The target is At1g02740, a flowering-plant protein, possibly represented here by a single domain: GSHFEEGERVLAKHSDCFYEAKVLKVEFKDNEWKYFVHYIGWNKSWDEWIRLDCLLKHSDENIEKQKEQGLKQQG

The starting binder is a nanobody, numbered sequentially along its chain rather than by an antibody scheme: EVQLVESGGGLVQAGGSLRLSCVASGISIYFFAMAWYRQPPGNERDWVATIQGPHIDYADSVKGRFTVSRDNAKNTLYLQMNSLEPEDTATYYCWDSLDDIWGQGTLVTVSS

The two are predicted to dock like this:
Amino acid sequence: GSHFEEGERVLAKHSDCFYEAKVLKVEFKDNEWKYFVHYIGWNKSWDEWIRLDCLLKHSDENIEKQKEQGLKQQG
Amino acid sequence: EVQLVESGGGLVQAGGSLRLSCVASGISIYFFAMAWYRQPPGNERDWVATIQGPHIDYADSVKGRFTVSRDNAKNTLYLQMNSLEPEDTATYYCWDSLDDIWGQGTLVTVSS
């Protein structure tokens, strides 16, 4: 089954950074799970289908890693 | 612990401008969704704008008049309000999406 559900709060990868997002749709296609995500606070035109390897659970561990993301992506 | 403190509210005439500040502590404001909301007297809180990373989204009612920005060094979120209308009268709150935490609010009154 899917690792993520519709309505689930997640961290989703865009341009090498993870951002807070919400899973809008879940689809199994081409022998893999794909997820349609909305990035919180972005225009809906940025909503996109992404693969499992671009998603992380909204967990304490992953949130702490997200807090450190700024040091890597400053510039 | 996360705390948010709004300031900069006051009385301003229609057509005027005002800049609100939200100072955050306990959280870095860049990589998490932060938002401005407002609560007109006797009404529910309305969404104004959300910022995460390089992107900002605005409610239609304020688009073109309000601008969100931030100063990462001061860990401070700003709301620049131009062309104010009496309908913009409200208590303005900043909000931390991650912790679902609100500031105390700052009152903006726009007189005709």
């Amino acid at each position: 089954g899917s690792h993520f559900e519709e309505g689930e709060r997640v961290l989703a990868k865009h341009s090498d950074c993870f951002y807070e997002a919400k899973v809008l749709k879940v689809e199994f296609k081409d022998n893999e799970w794909k997820y349609f995500v909305h990035y919180i606070g972005w225009n809906k035109s940025w909503d996109e289908w992404i693969r499992l390897d671009c998603l992380l659970k909204h967990s304490d561990e992953n949130i702490e890693k997200q807090k450190e993301q700024g040091l890597k992506q400053q510039g | 612990e996360v705390q948010l403190v709004e300031s900069g509210g006051g009385l301003v005439q229609a057509g005027g401008s005002l800049r609100l500040s939200c100072v955050a502590s306990g959280i870095s404001i860049y990589f998490f969704a932060m938002a401005w909301y407002r609560q007109p007297p006797g009404n529910e809180r309305d969404w104004v704008a959300t910022i995460q990373g390089p992107h900002i989204d605005y409610a239609d009612s304020v688009k073109g008049r309000f601008t969100v920005s931030r100063d990462n060094a001061k860990n401070t979120l700003y709301l620049q309000m131009n062309s104010l209308e009496p309908e913009d009268t409200a208590t303005y709150y900043c909000w931390d999406s991650l912790d679902d935490i609100w500031g105390q609010g700052t009152l903006v009154t726009v007189s005709s």

The site spans a helical stretch of the target (I63 to Q74), the strand residues C17 to E20, and a patch formed by I40 to N43 and W46. At the start, the binder's CDR1 lies mainly against the helix, CDR2 meets the strand and the patch, and CDR3 reaches R9 and I63. Nothing here has been tested at the bench: all structures and effects on binding are model predictions.

## Design 1: position 55

The substitution is H to F at position 55 in CDR2, where the histidine rests against the target's W42 and W46. It is predicted to hurt binding, and the model cannot place the binder with confidence. Histidine's polar nitrogens may matter beside these tryptophans, though there are no reliable contacts to check. H55 stays.

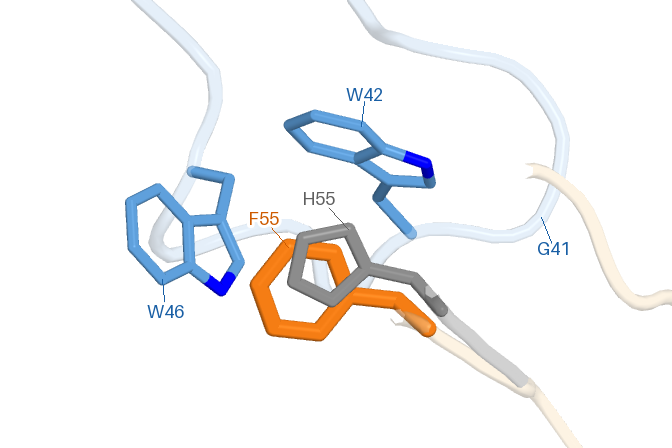
H to F at position 55 near the target's G41, W42 and W46, with the old side chain gray, the new one orange and target residues blue. The close-ups each come from a single predicted structure, whose polar contacts are dashed; the text follows the consensus of the predictions, so the two can differ.

## Design 2: position 98

Next is L to S at position 98 in CDR3, where the leucine touches the target's I63. Predicted affinity turns out higher, and S98 is carried forward. Serine still meets I63, while the binder's S28 gains the target's G70, its N72 hydrogen-bonds to Q74, and its P54 leaves Y19. The smaller side chain may let the binder settle differently.

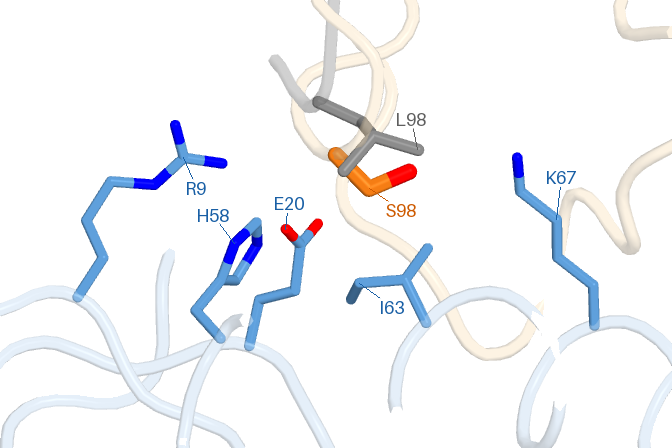
L to S at position 98, with the target's R9, E20, I63 and K67.

## Design 3: positions 30, 53 and 54

This design combines Y to F at position 30 in CDR1 with G to M at position 53 and P to H at position 54 in CDR2. Y30 and G53 only graze the target's Y19, and P54 grazes W42. Together the substitutions produce a predicted gain in binding, and all are kept.

The binder shifts. F30 now lies on the target's G70, L71 and Q74, M53 covers Y19, and H54 hydrogen-bonds to the G70 backbone beside Q73 and Q74. The binder's F31 moves from C17 to sit against I63, Q66 and K67, while its S28 leaves G70. Fuller coverage of helix and strand probably helps, but no single substitution can take the credit.

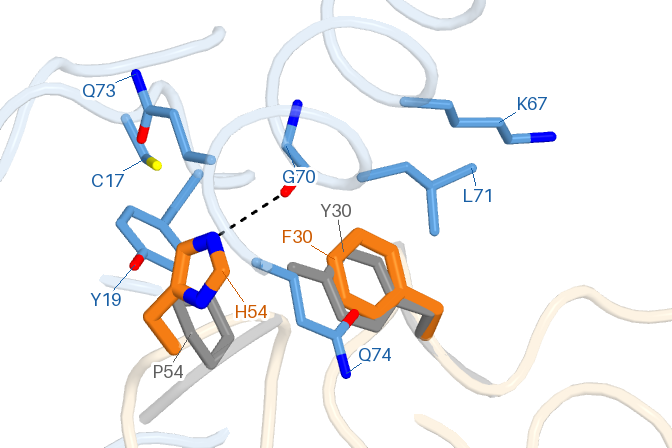
P to H at position 54 and Y to F at position 30 near the target's Y19, G70, L71 and Q74, with the old binder laid onto the new pose.

## Design 4: positions 53, 54 and 55

Here CDR2 takes M to Y at position 53, H to S at position 54 and H to I at position 55. The old residues contact the target's Y19, its helix, and Y19, W42 and W46, respectively. The combination hurts predicted binding badly and is dropped. Y53 spreads across C17 to Y19, but S54 has no stable partner and I55 retains only W42. Losing the histidines' contacts may outweigh what tyrosine adds.

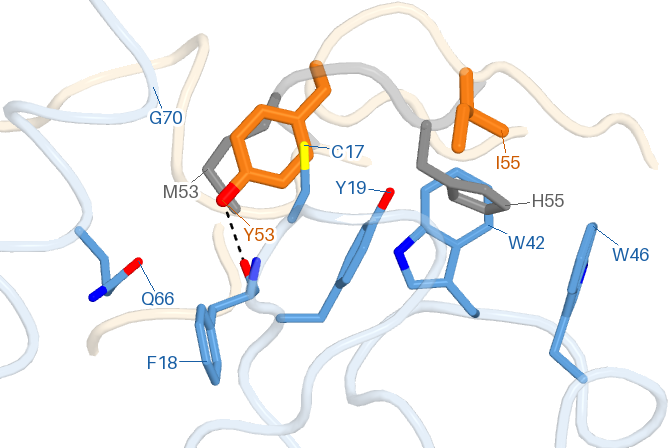
M to Y at position 53 and H to I at position 55, with the target's C17, F18, Y19, W42 and W46.

## Design 5: position 28

The substitution is S to D at position 28, a CDR1 serine with no lasting hold on the target. Computed affinity comes out higher, so D28 joins the best design so far. The aspartate forms a salt bridge with the target's K67, and this pairing of opposite charges plausibly contributes.

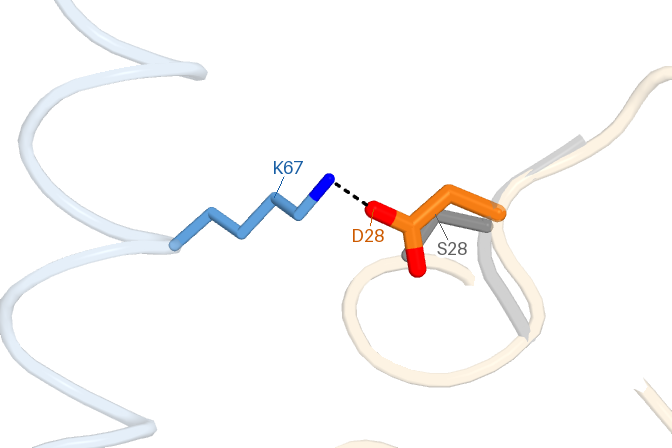
S to D at position 28 beside the target's K67.

## Design 6: positions 28, 30 and 53

This design makes D to T at position 28, F to Y at position 30 and M to F at position 53. The old residues touch the target's K67, its G70 and L71, and its Y19, respectively. The model predicts a loss in binding, and the set is discarded. T28 makes no stable contact, Y30 trades L71 for Q74 and a hydrogen bond to G70, and F53 extends to Q66 and G70. The binder's F31 slips off I63 and Q66, so the larger rings may be displacing CDR1.

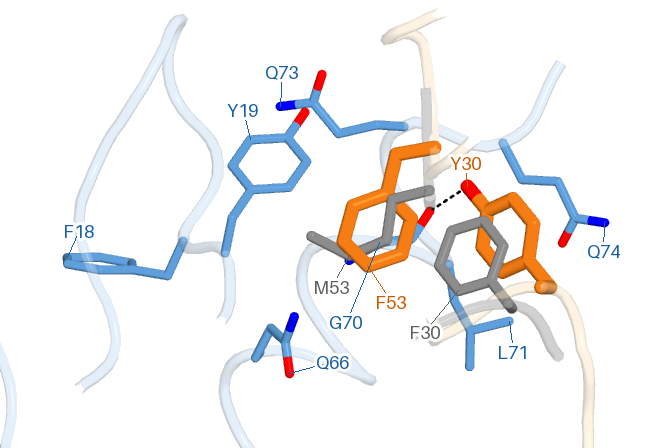
M to F at position 53 and F to Y at position 30, with the target's Y19, Q66, G70, L71 and Q74.

## Design 7: position 31

Next is F to E at position 31, whose ring lies against the target's I63, Q66 and K67. Predicted binding suffers greatly, and F31 stays. Glutamate still reaches I63 and K67 but loses Q66 and forms no salt bridge. This spot probably wants a broad nonpolar surface, despite the nearby lysine.

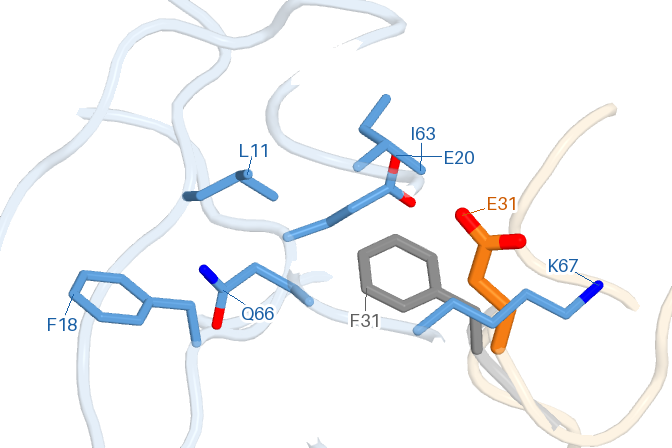
F to E at position 31 among the target's E20, I63, Q66 and K67.

## Design 8: position 57

The substitution is D to R at position 57 in CDR2, where the aspartate hydrogen-bonds to the target's W46. Modelled affinity turns out far lower, with no dependable placement of the binder, so D57 remains. Arginine is long and positive, and its side chain cannot accept a hydrogen bond from tryptophan; any of these differences could be responsible.

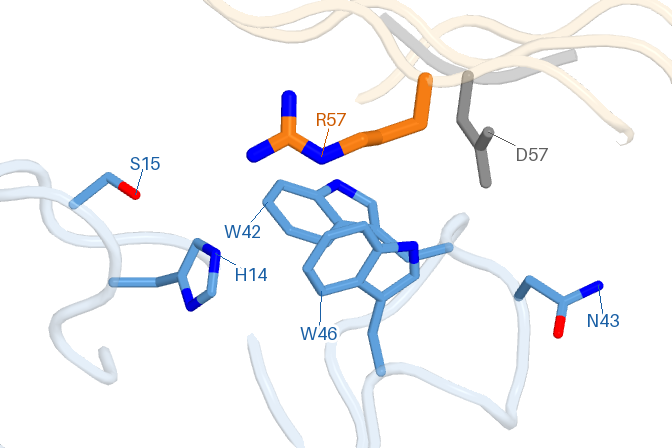
D to R at position 57 near the target's W42, N43 and W46.

## Design 9: positions 28, 30 and 53

This design makes D to T at position 28, F to Y at position 30 and M to G at position 53, altering residues that touch the target's K67, G70, L71 and Y19. It produces a large predicted loss and is set aside. Y30 still meets the helix, but T28 and G53 hold nothing steadily, and the binder's H54 and H55 lose Q74 and Y19. Design 6 differs only in having F53 and loses less, suggesting that a side chain over Y19 is useful.

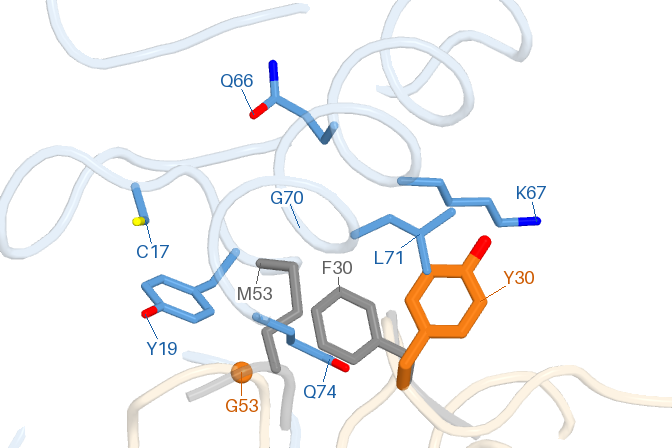
F to Y at position 30 and M to G at position 53, with the target's Y19, K67, G70, L71 and Q74.

## Design 10: positions 28, 31 and 97

Here the substitutions are D to E at position 28, F to L at position 31 and S to T at position 97 in CDR3. D28 pairs with the target's K67, F31 covers I63, Q66 and K67, and S97 brushes E20 and I40. Predicted binding is badly hurt, and none is kept. E28 preserves the salt bridge, but L31 misses I63, and T97 meets G41 as the binder's W95 loses it. Either rearrangement could be costly.

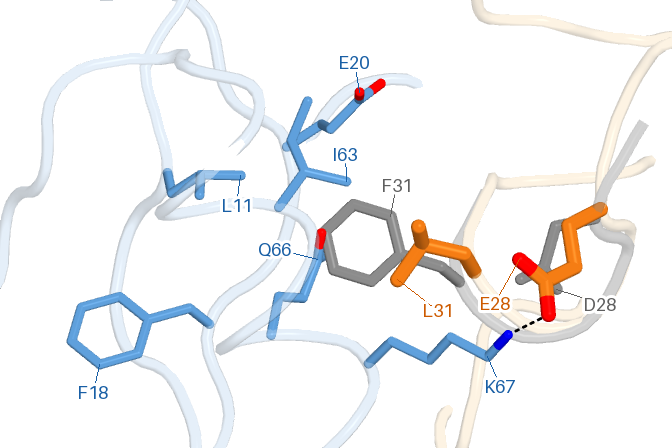
F to L at position 31 and D to E at position 28, with the target's I63, Q66 and K67.

## Design 11: position 53

Next is M to L at position 53, which rests on the target's Y19. Computed affinity is far lower, so M53 stays. Leucine still touches Y19, but the binder's H55 loses that residue and D28 loses its salt bridge. Branched leucine may fit less easily than flexible methionine, although the contacts hardly explain so large a drop.

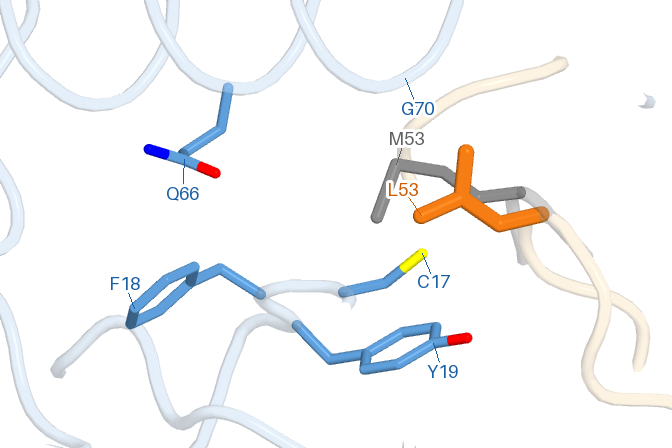
M to L at position 53, with the target's C17, F18, Y19 and Q66.

## Design 12: position 28

The substitution is D to G at position 28, the partner of the target's K67. It produces essentially no net change in predicted binding, and D28 is retained. Glycine makes no stable contact, so the salt bridge appears dispensable. Its backbone freedom might compensate, but the contacts do not show why it matches aspartate when serine does not.

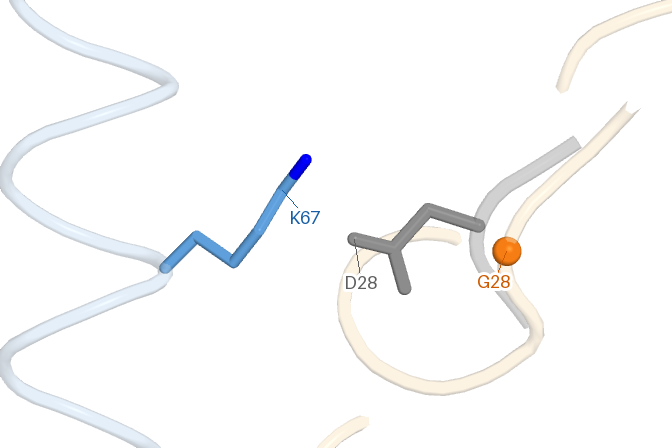
D to G at position 28 beside the target's K67.

## Design 13: positions 28, 30 and 31

This design makes D to Q at position 28, F to D at position 30 and F to R at position 31, replacing residues that line the target's helix from I63 to L71. The set severely hurts predicted binding and is dropped. The model finds no convincing arrangement for the complex. Swapping both rings for charges probably removes needed nonpolar surface, though the individual effects cannot be separated.

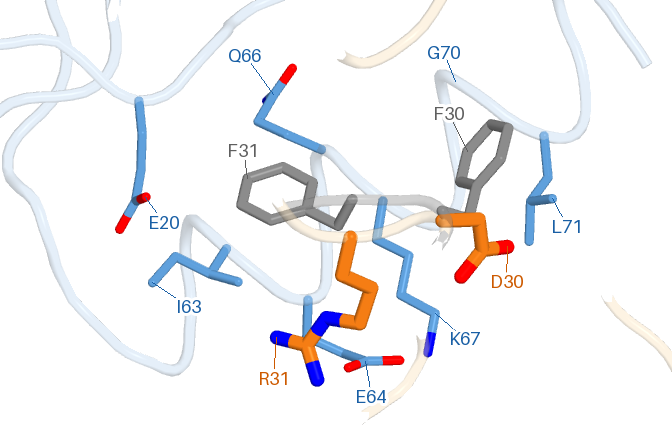
F to R at position 31 and F to D at position 30 near the target's I63, K67, G70 and L71, with the variant laid onto the earlier design's pose.

## Design 14: position 32

Next is F to P at position 32 in CDR1, where the ring touches the target's E20. Predicted affinity is about unchanged, and F32 stays. Proline scarcely reaches E20, but the binder's F31 takes up that contact while giving up Q66, which may offset the missing ring.

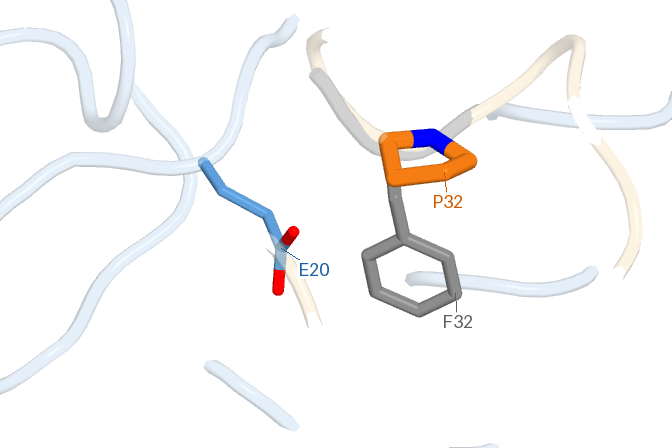
F to P at position 32 beside the target's E20.

## Design 15: position 53

Here M to G at position 53 is made alone, at the residue covering the target's Y19. It produces a predicted loss in binding and is not kept. Glycine has no steady contact, and the binder also loses the D28 salt bridge, F30's contact with L71 and H54's with Q74. Methionine's particular shape seems to steady its neighbours, and since leucine fares worse than glycine, merely filling the space is not enough.

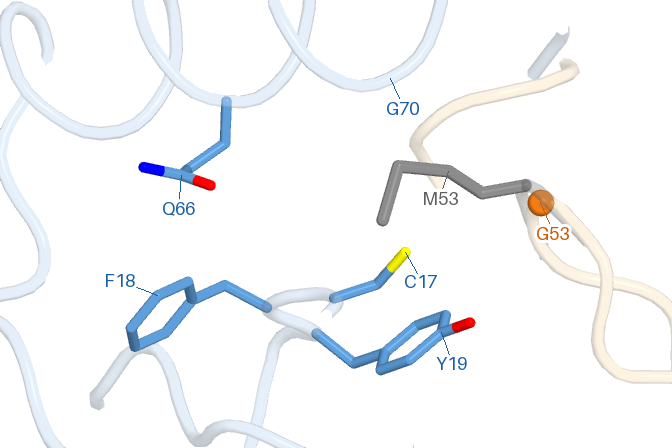
M to G at position 53, with the target's Y19, Q66 and G70.

## Design 16: position 57

The substitution is D to L at position 57, the hydrogen-bond partner of the target's W46. The model predicts that it hurts binding, so D57 remains. Leucine lies against W42 and W46 but cannot make that bond, and the binder's framework W47 loses N43. Taken with arginine, this suggests a preference for a short hydrogen-bond acceptor.

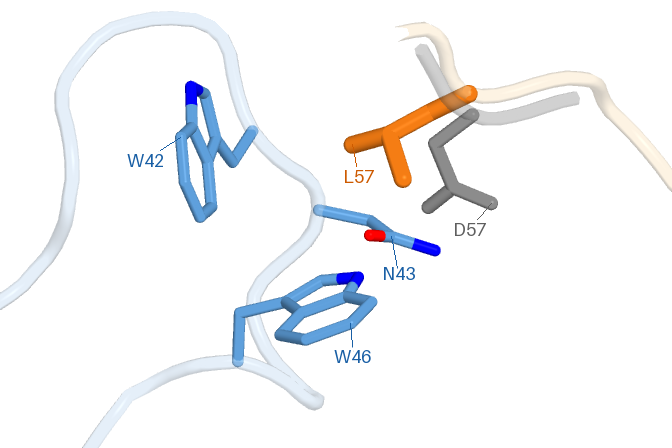
D to L at position 57 near the target's W42, N43 and W46.

## Design 17: position 31

The substitution is F to V at position 31, which covers the target's I63, Q66 and K67. Predicted affinity turns out lower, and F31 stays. Valine keeps Q66 and K67 but falls short of I63. It costs less than glutamate, suggesting that both nonpolar character and size matter.

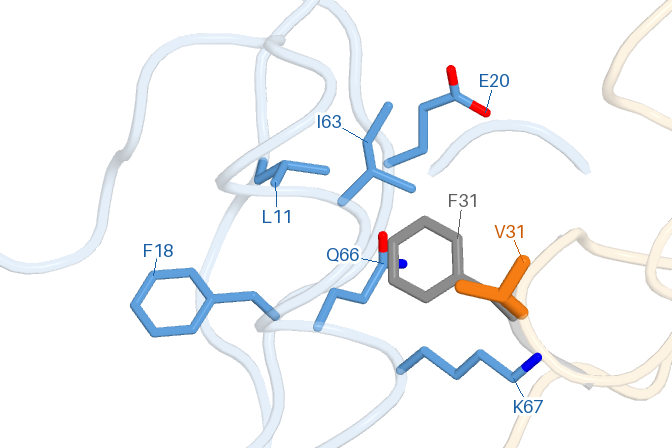
F to V at position 31, with the target's I63, Q66 and K67.

## The best design overall

Design 5 is the best, carrying D28, F30, M53, H54 and S98. It has a confidently modelled interface and is predicted to bind far better than the starting nanobody.

Its sequence is: EVQLVESGGGLVQAGGSLRLSCVASGIDIFFFAMAWYRQPPGNERDWVATIQMHHIDYADSVKGRFTVSRDNAKNTLYLQMNSLEPEDTATYYCWDSSDDIWGQGTLVTVSS

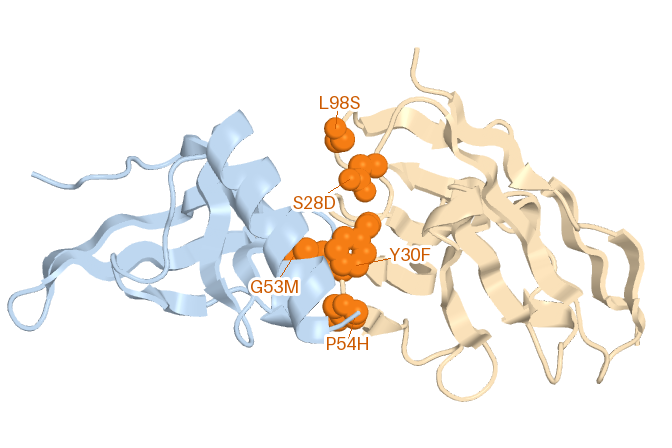
The final complex, with the target pale blue, the binder pale orange and side chains that differ from the start as orange spheres.

## What this target wants

The predictions favor a binder that covers the helix, Y19 and the tryptophan patch together. On the helix, they favor a large nonpolar ring at binder position 31, against the target's I63, Q66 and K67. F30 on G70 and L71 and H54 beside Q74 accompany it, though neither is tested alone. Over Y19, they favor flexible methionine at position 53. At W42 and W46, they favor histidine at position 55 and a hydrogen-bonding aspartate at position 57.

The edges look more tolerant: position 28 takes aspartate or glycine, position 32 accepts proline, and position 98 prefers serine to leucine. The predictions argue against shrinking or charging position 31, leucine or glycine at 53, phenylalanine at 55, and arginine or leucine at 57.